Student: The target is a STAS domain-containing protein from Micromonospora: MVEFSLTTRQGPVGPVIEVAGDLDMASAPQLRDRLLEVVEAGAGAVVVDLTQVGFVDSSGLGALVLAYKSLREREGWMGLAGVRQPVRKVFSITSVDRVIPLFETVREAEEASPAAVR

The starting minibinder is: SSESMEKKIAKARELVENVDLDDPIEEVLVLSFILFLLERAKDSENKEVLRKELRKLFKKPGKSEEDFEELVEYYLGR

Tutor: All structures and binding effects here are computed predictions, not measurements.

Student: The first trial is E27D+S32I+F36Y. Binder E27 has no steady contact, S32 rests on target L61, and F36 grazes target M25, S58 and S59. How does the result compare with the starting reference?

Tutor: It is predicted to bind better and becomes the reference. I32 spreads across target S58, L61, G62 and V65, while D27 stays unengaged and Y36 only brushes S58. Covering that largely nonpolar patch plausibly helps, though no mutation is isolated here.

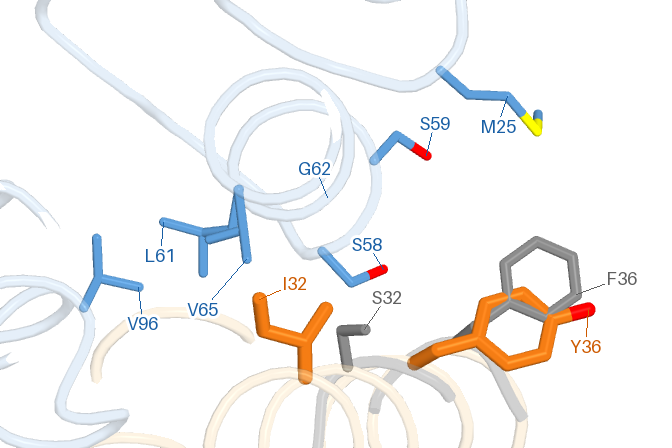
S32I+F36Y near target S58, L61, G62 and V65, with old side chains gray, new ones orange and target residues blue. Throughout, dashed lines are the polar contacts of just the one model drawn; a bond that most other predictions lack is treated as absent in the text.

Student: Binder L35 now lies against target S58. Does L35S compromise binding?

Tutor: No, it is predicted to match the reference, which stays. Serine only skims target S58 and T94, and binder Y75 loses its hydrogen bond to target V56. The leucine's bulk seems dispensable.

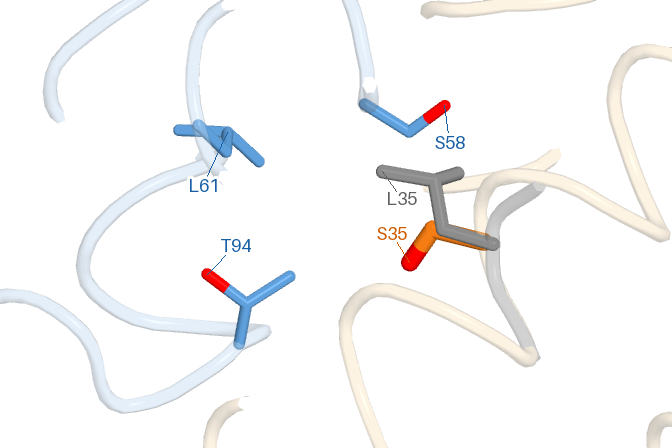
L35S beside target S58, L61 and T94.

Student: Binder L31 contacts target T94. Is the L31A variant a stronger binder?

Tutor: No, it is expected to bind about as well, so L31 stays. Alanine still reaches T94, suggesting that a short side chain suffices.

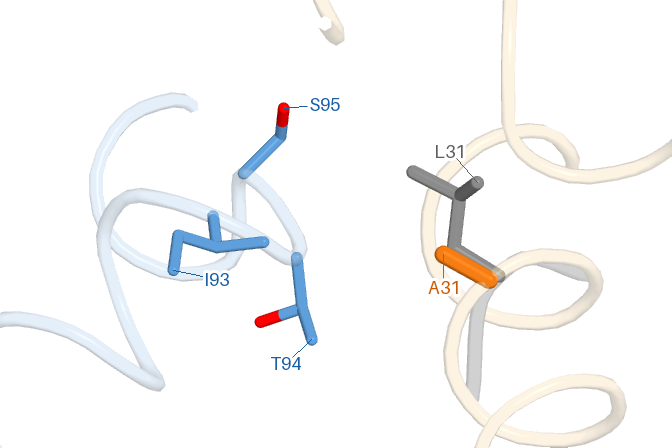
L31A with target I93, T94 and S95.

Student: Binder E53 has no steady partner, while Y75 touches target F55 and D57 and hydrogen-bonds to the V56 backbone. Would E53K+Y75L give a stronger or weaker binder?

Tutor: Neither; predicted binding is comparable, and the pair is dropped. K53 is unengaged, and L75 keeps only the D57 contact. Binder L71 gains target T94 and Y36 gains a backbone hydrogen bond to target S58, so gains may balance losses.

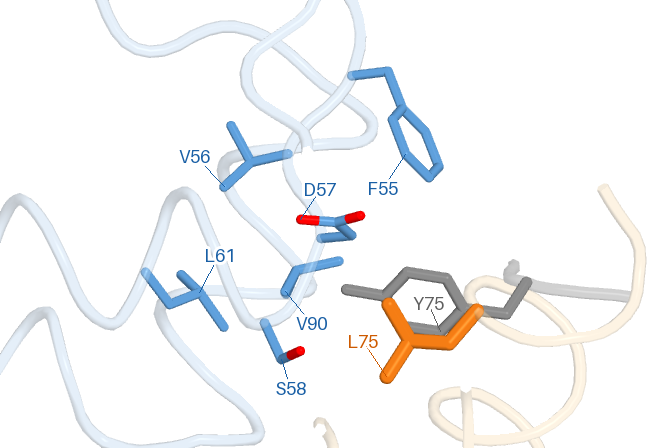
Y75L near target F55, V56 and D57.

Student: Binder P24, in the second helix, rests on target V99. Following P24I, how does binding compare?

Tutor: It is predicted to be far worse than the reference. I24 meets target R98 instead, and binder I25 loses target K69, although binder L21 and D22 find new partners. Proline's rigid ring may help position this part of the helix.

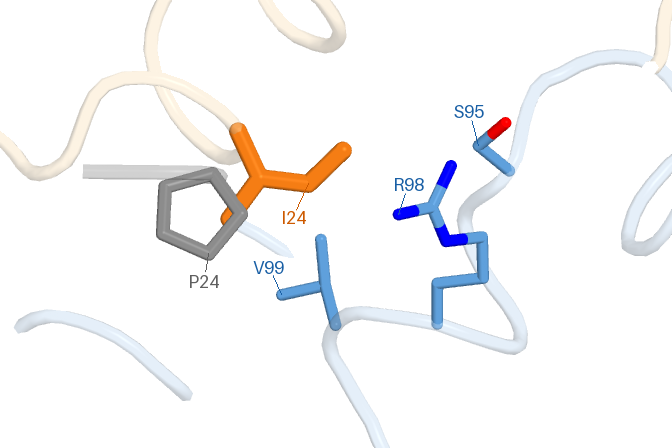
P24I among target S95, R98 and V99.

Student: Back to binder Y75, with its contacts to target F55, V56 and D57. Does Y75L alone compromise binding?

Tutor: No, it's a predicted improvement and joins the reference. Leucine retains only D57, while binder L71 gains target T94. The smaller residue may let the fourth helix settle better. The contrast with the earlier pair suggests that E53K offsets this benefit, though not through any direct contact.

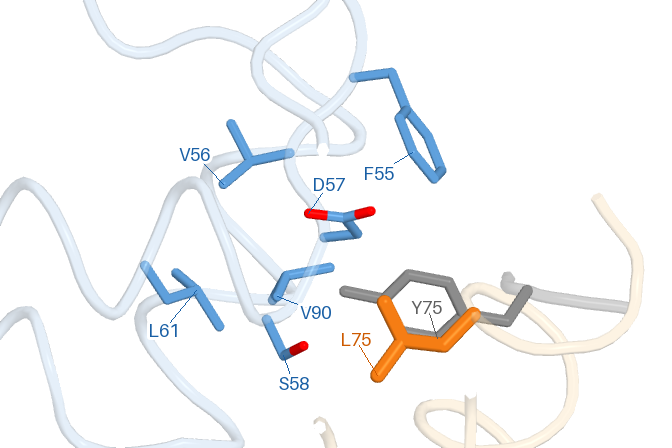
Y75L alongside target F55, V56, D57 and V90.

Student: Binder V28 sits against target S95 and V99. Is V28H a stronger binder?

Tutor: No, it is modelled as far weaker. Histidine keeps both contacts and even adds a hydrogen bond to the S95 backbone, so the contacts alone don't explain the drop. A larger polar ring may be costly to bury among the target's valines.

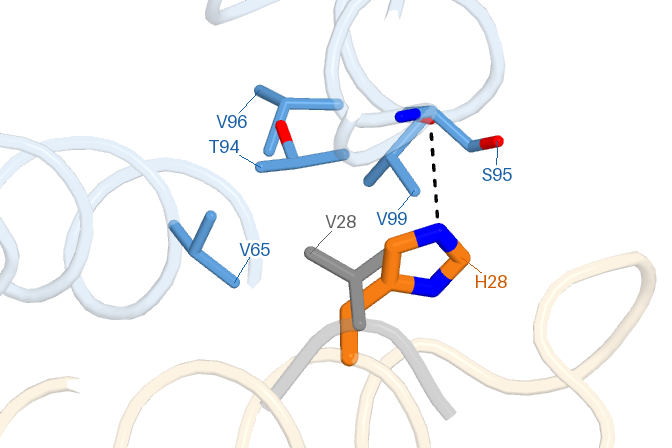
V28H near target S95, V96 and V99.

Student: Binder D67, in the fourth helix, touches target I93. Would you call D67M stronger or weaker?

Tutor: Much weaker, by prediction. Methionine only grazes target I93 and S95. Binder K63 loses its hydrogen bonds to both, and binder F58 loses I93. The aspartate's negative charge may hold the loop lysine in place for those bonds.

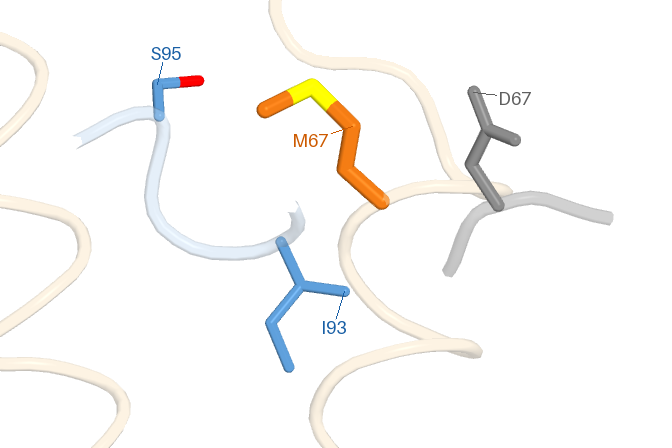
D67M by target I93 and S95, with the old binder overlaid on the new pose.

Student: Binder E70 contacts target I93 and forms a salt bridge with target K89. How does binding compare after E70Q?

Tutor: It is predicted to be comparable, and E70 stays. Neutral glutamine loses the bridge and only brushes both residues. That ion pair seems to add little, as is common where water competes for the charges.

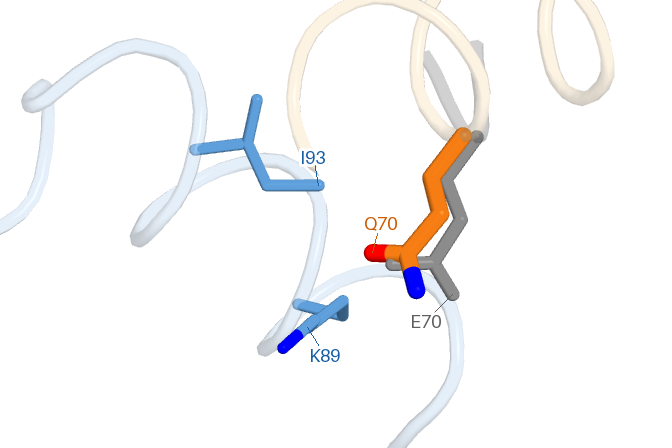
E70Q beside target K89 and I93.

Student: Does V28A, trimming the binder valine that meets target S95 and V99, compromise binding?

Tutor: No, computed binding matches the reference, which keeps V28. Alanine just skims V99, and binder I25 loses its contact there. Given the histidine result, this position seems to tolerate shrinking much better than added polar bulk.

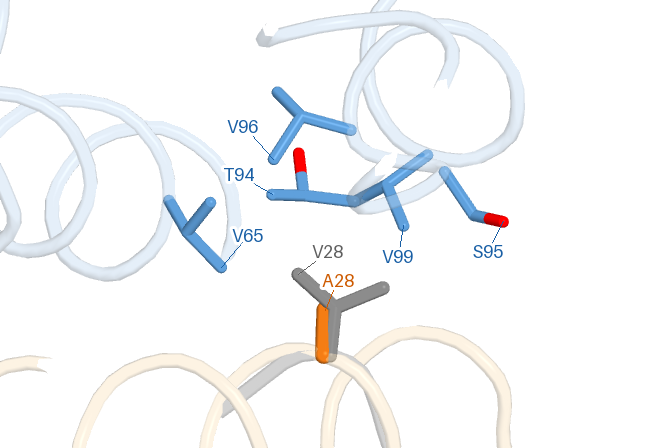
V28A with target S95, V96 and V99.

Student: Binder L29 lies on target V65 and L66. L35 grazes target S58 and T94, and Y36 grazes target S58 and S59. Is L29V+L35N+Y36W a stronger binder?

Tutor: No, it is predicted to be far weaker. No reliable bound arrangement emerges, so there are no new contacts to interpret. Valine and asparagine favor helices less than leucine and might unsettle the second helix, but no single mutation can be blamed.

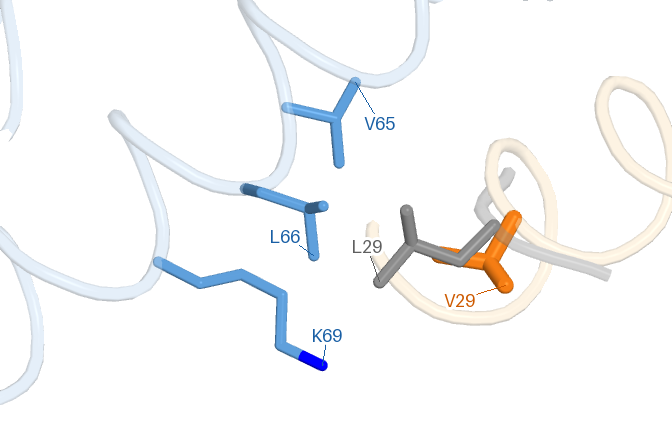
L29V near target V65, L66 and K69.

Student: Binder I32 covers target S58, L61, G62 and V65. E39 hydrogen-bonds to target S58 near the like-charged D57, and K63 bonds to target S95 and the I93 backbone. Would I32M+E39D+K63R be stronger or weaker?

Tutor: Far weaker in the prediction. M32 trades S58 and V65 for target T94, and D39 has no steady contact. R63 keeps the lysine's bonds and adds the T94 backbone. Aspartate may be too short to reach S58, and methionine may fit less snugly, but their effects aren't separated.

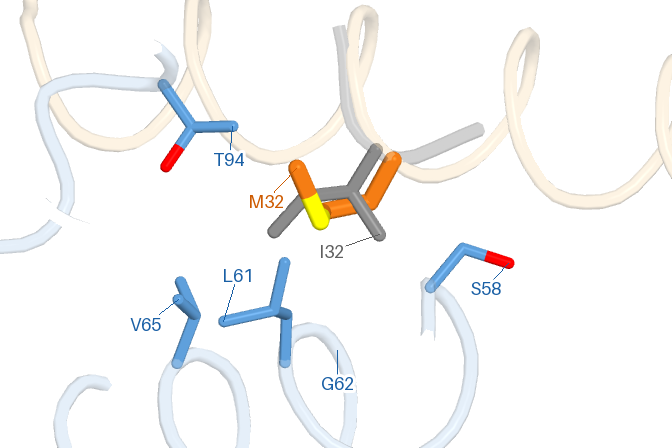
I32M among target S58, L61, G62, V65 and T94.

Student: Binder E70 pairs with target K89, while the terminal R78 forms a salt bridge with target D22 and touches F55. Following E70Q+R78N, how does binding compare?

Tutor: It is expected to be comparable, so the reference stands. Both bridges vanish, leaving Q70 with glancing contacts and N78 with nothing steady. Neither charge pair appears essential.

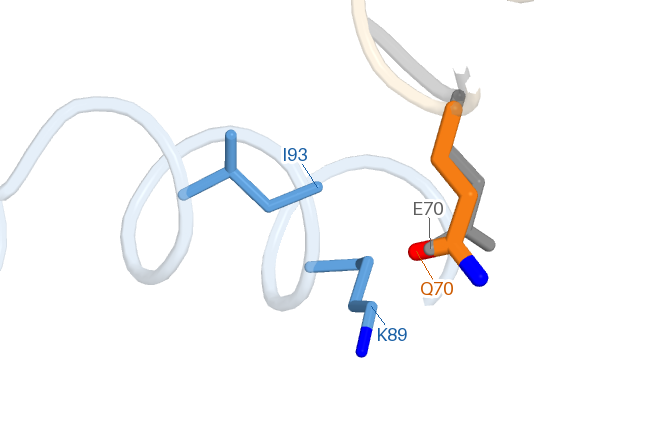
E70Q next to target K89 and I93.

Student: Does I32E compromise binding, given that binder I32 spans target S58, L61, G62 and V65?

Tutor: Yes, the predicted loss is large. Glutamate keeps only S58, and binder E39 loses its bond to that residue's backbone. A carboxylate is probably too costly to strip of water against this nonpolar patch.

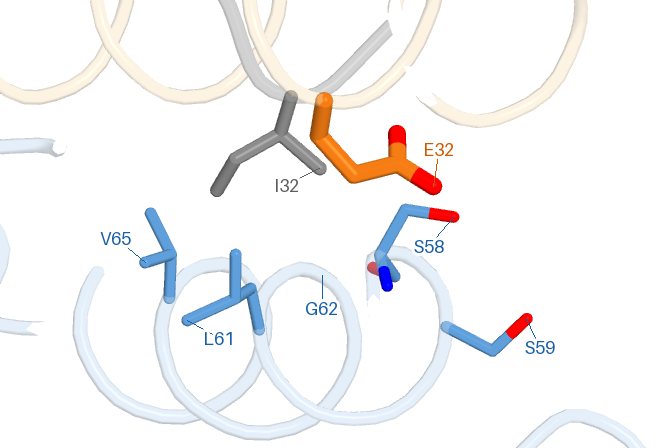
I32E facing target S58, L61, G62 and V65.

Student: Binder Y74 nestles against target F55, P86 and V90 and hydrogen-bonds to the V56 backbone, while L75 touches target D57. Is Y74M+L75V a stronger binder?

Tutor: No, it is computed to be far weaker. M74 lies on target K89, V90 and I93 without the hydrogen bond, and V75 has no steady contact. Losing tyrosine's ring and hydroxyl is a plausible cause, though the valine may contribute.

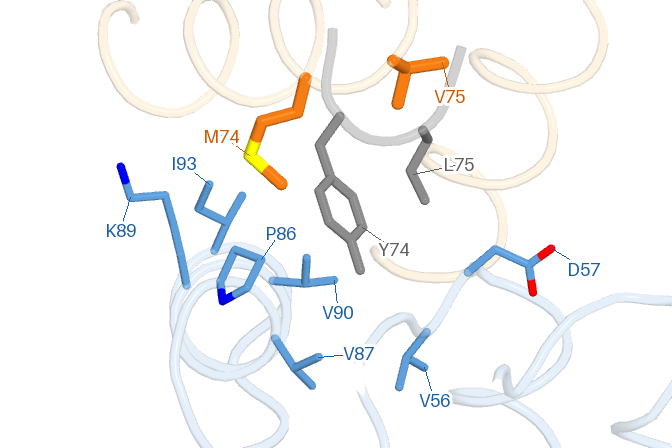
Y74M+L75V near target V56, D57, P86 and V90.

Student: Binder V28 touches target S95 and V99, and L29 touches target V65 and L66. Would V28A+L29E be stronger or weaker?

Tutor: Stronger, as predicted, and both mutations enter the reference. E29 keeps V65 and takes over from binder E26 in a salt bridge with target K69. Binder A28 and I32 now meet target V96, with I32 leaving G62 and V65. Since V28A alone changes little, L29E probably drives the gain, perhaps helped by its smaller neighbor.

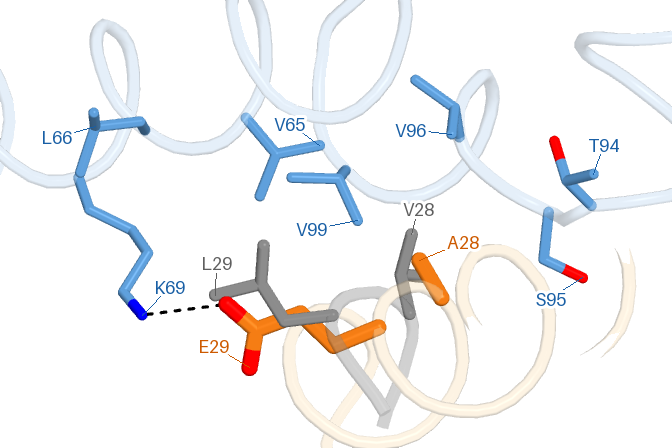
V28A+L29E with target V65, K69, V96 and V99.

Student: Neither binder K8, in the first helix, nor S64, in a loop, steadily touches the target. How does K8L+S64T compare with the reference?

Tutor: It is predicted to bind worse. Both positions remain unengaged, yet binder A28 and I32 lose target V96, and L35 loses target S58. An indirect effect on the fold or loop is possible, but the cause is unclear.

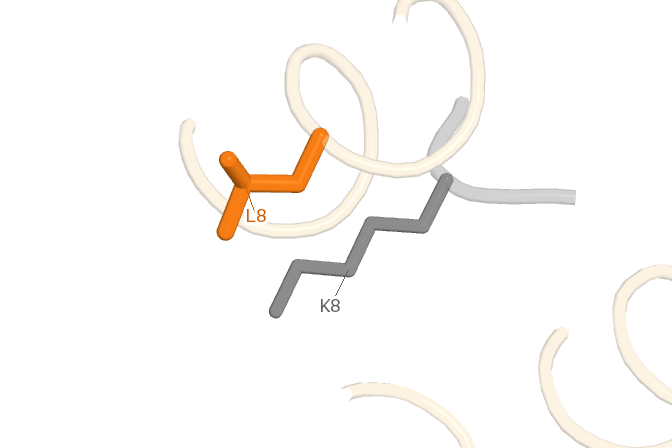
K8L, with no target residue close enough to draw.

Student: Binder K11 has no steady partner, and F58, in the third helix, rests on target I93. Does K11E+F58T compromise binding?

Tutor: Yes, modelled binding is worse. Neither new residue holds a target contact. Binder F68 reaches I93 instead, while A28 and I32 lose target V96. Removing the aromatic ring may rearrange the packing, though K11E could also matter.

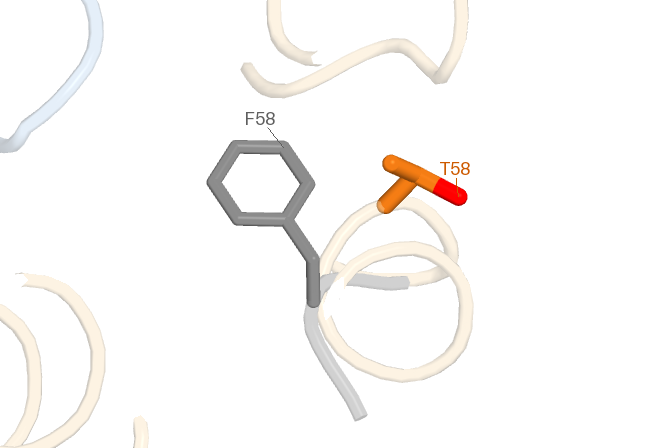
F58T, with the old binder overlaid on the new pose and no target residue close enough to draw.

Student: Which design is best overall?

Tutor: The one carrying E27D+V28A+L29E+S32I+F36Y+Y75L, predicted to bind far better than the start, with a confidently modelled interface: SSESMEKKIAKARELVENVDLDDPIEDAEVLIFILYLLERAKDSENKEVLRKELRKLFKKPGKSEEDFEELVEYLLGR

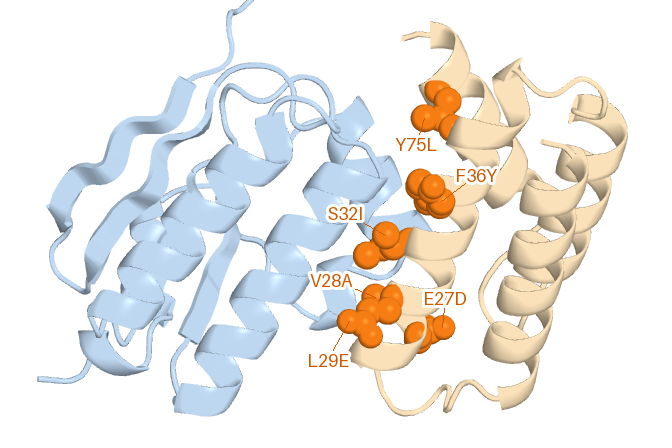
The final complex, with the target pale blue, the binder pale orange and side chains that differ from the start as orange spheres.

Student: What does this target want from a binder?

Tutor: On the binder's second helix, the predictions favor proline at 24, a small nonpolar residue at 28, and isoleucine at 32 against target L61 and V96. They also favor glutamate at 29 to pair with target K69, and probably at 39 to reach target S58.

Around target I93, they favor keeping binder F58, the hydrogen-bonding K63 and especially D67. On the fourth helix, they favor leucine at 75 beside Y74, whose ring covers target F55, P86 and V90. The case for E39, F58, K63 and Y74 rests on contacts and combined mutations, so it is less certain.

Binder positions 31, 35, 70 and 78 appear forgiving. The changes to avoid are negative charge at 32, polar bulk at 28, and swapping P24 or D67 for a larger hydrophobic residue.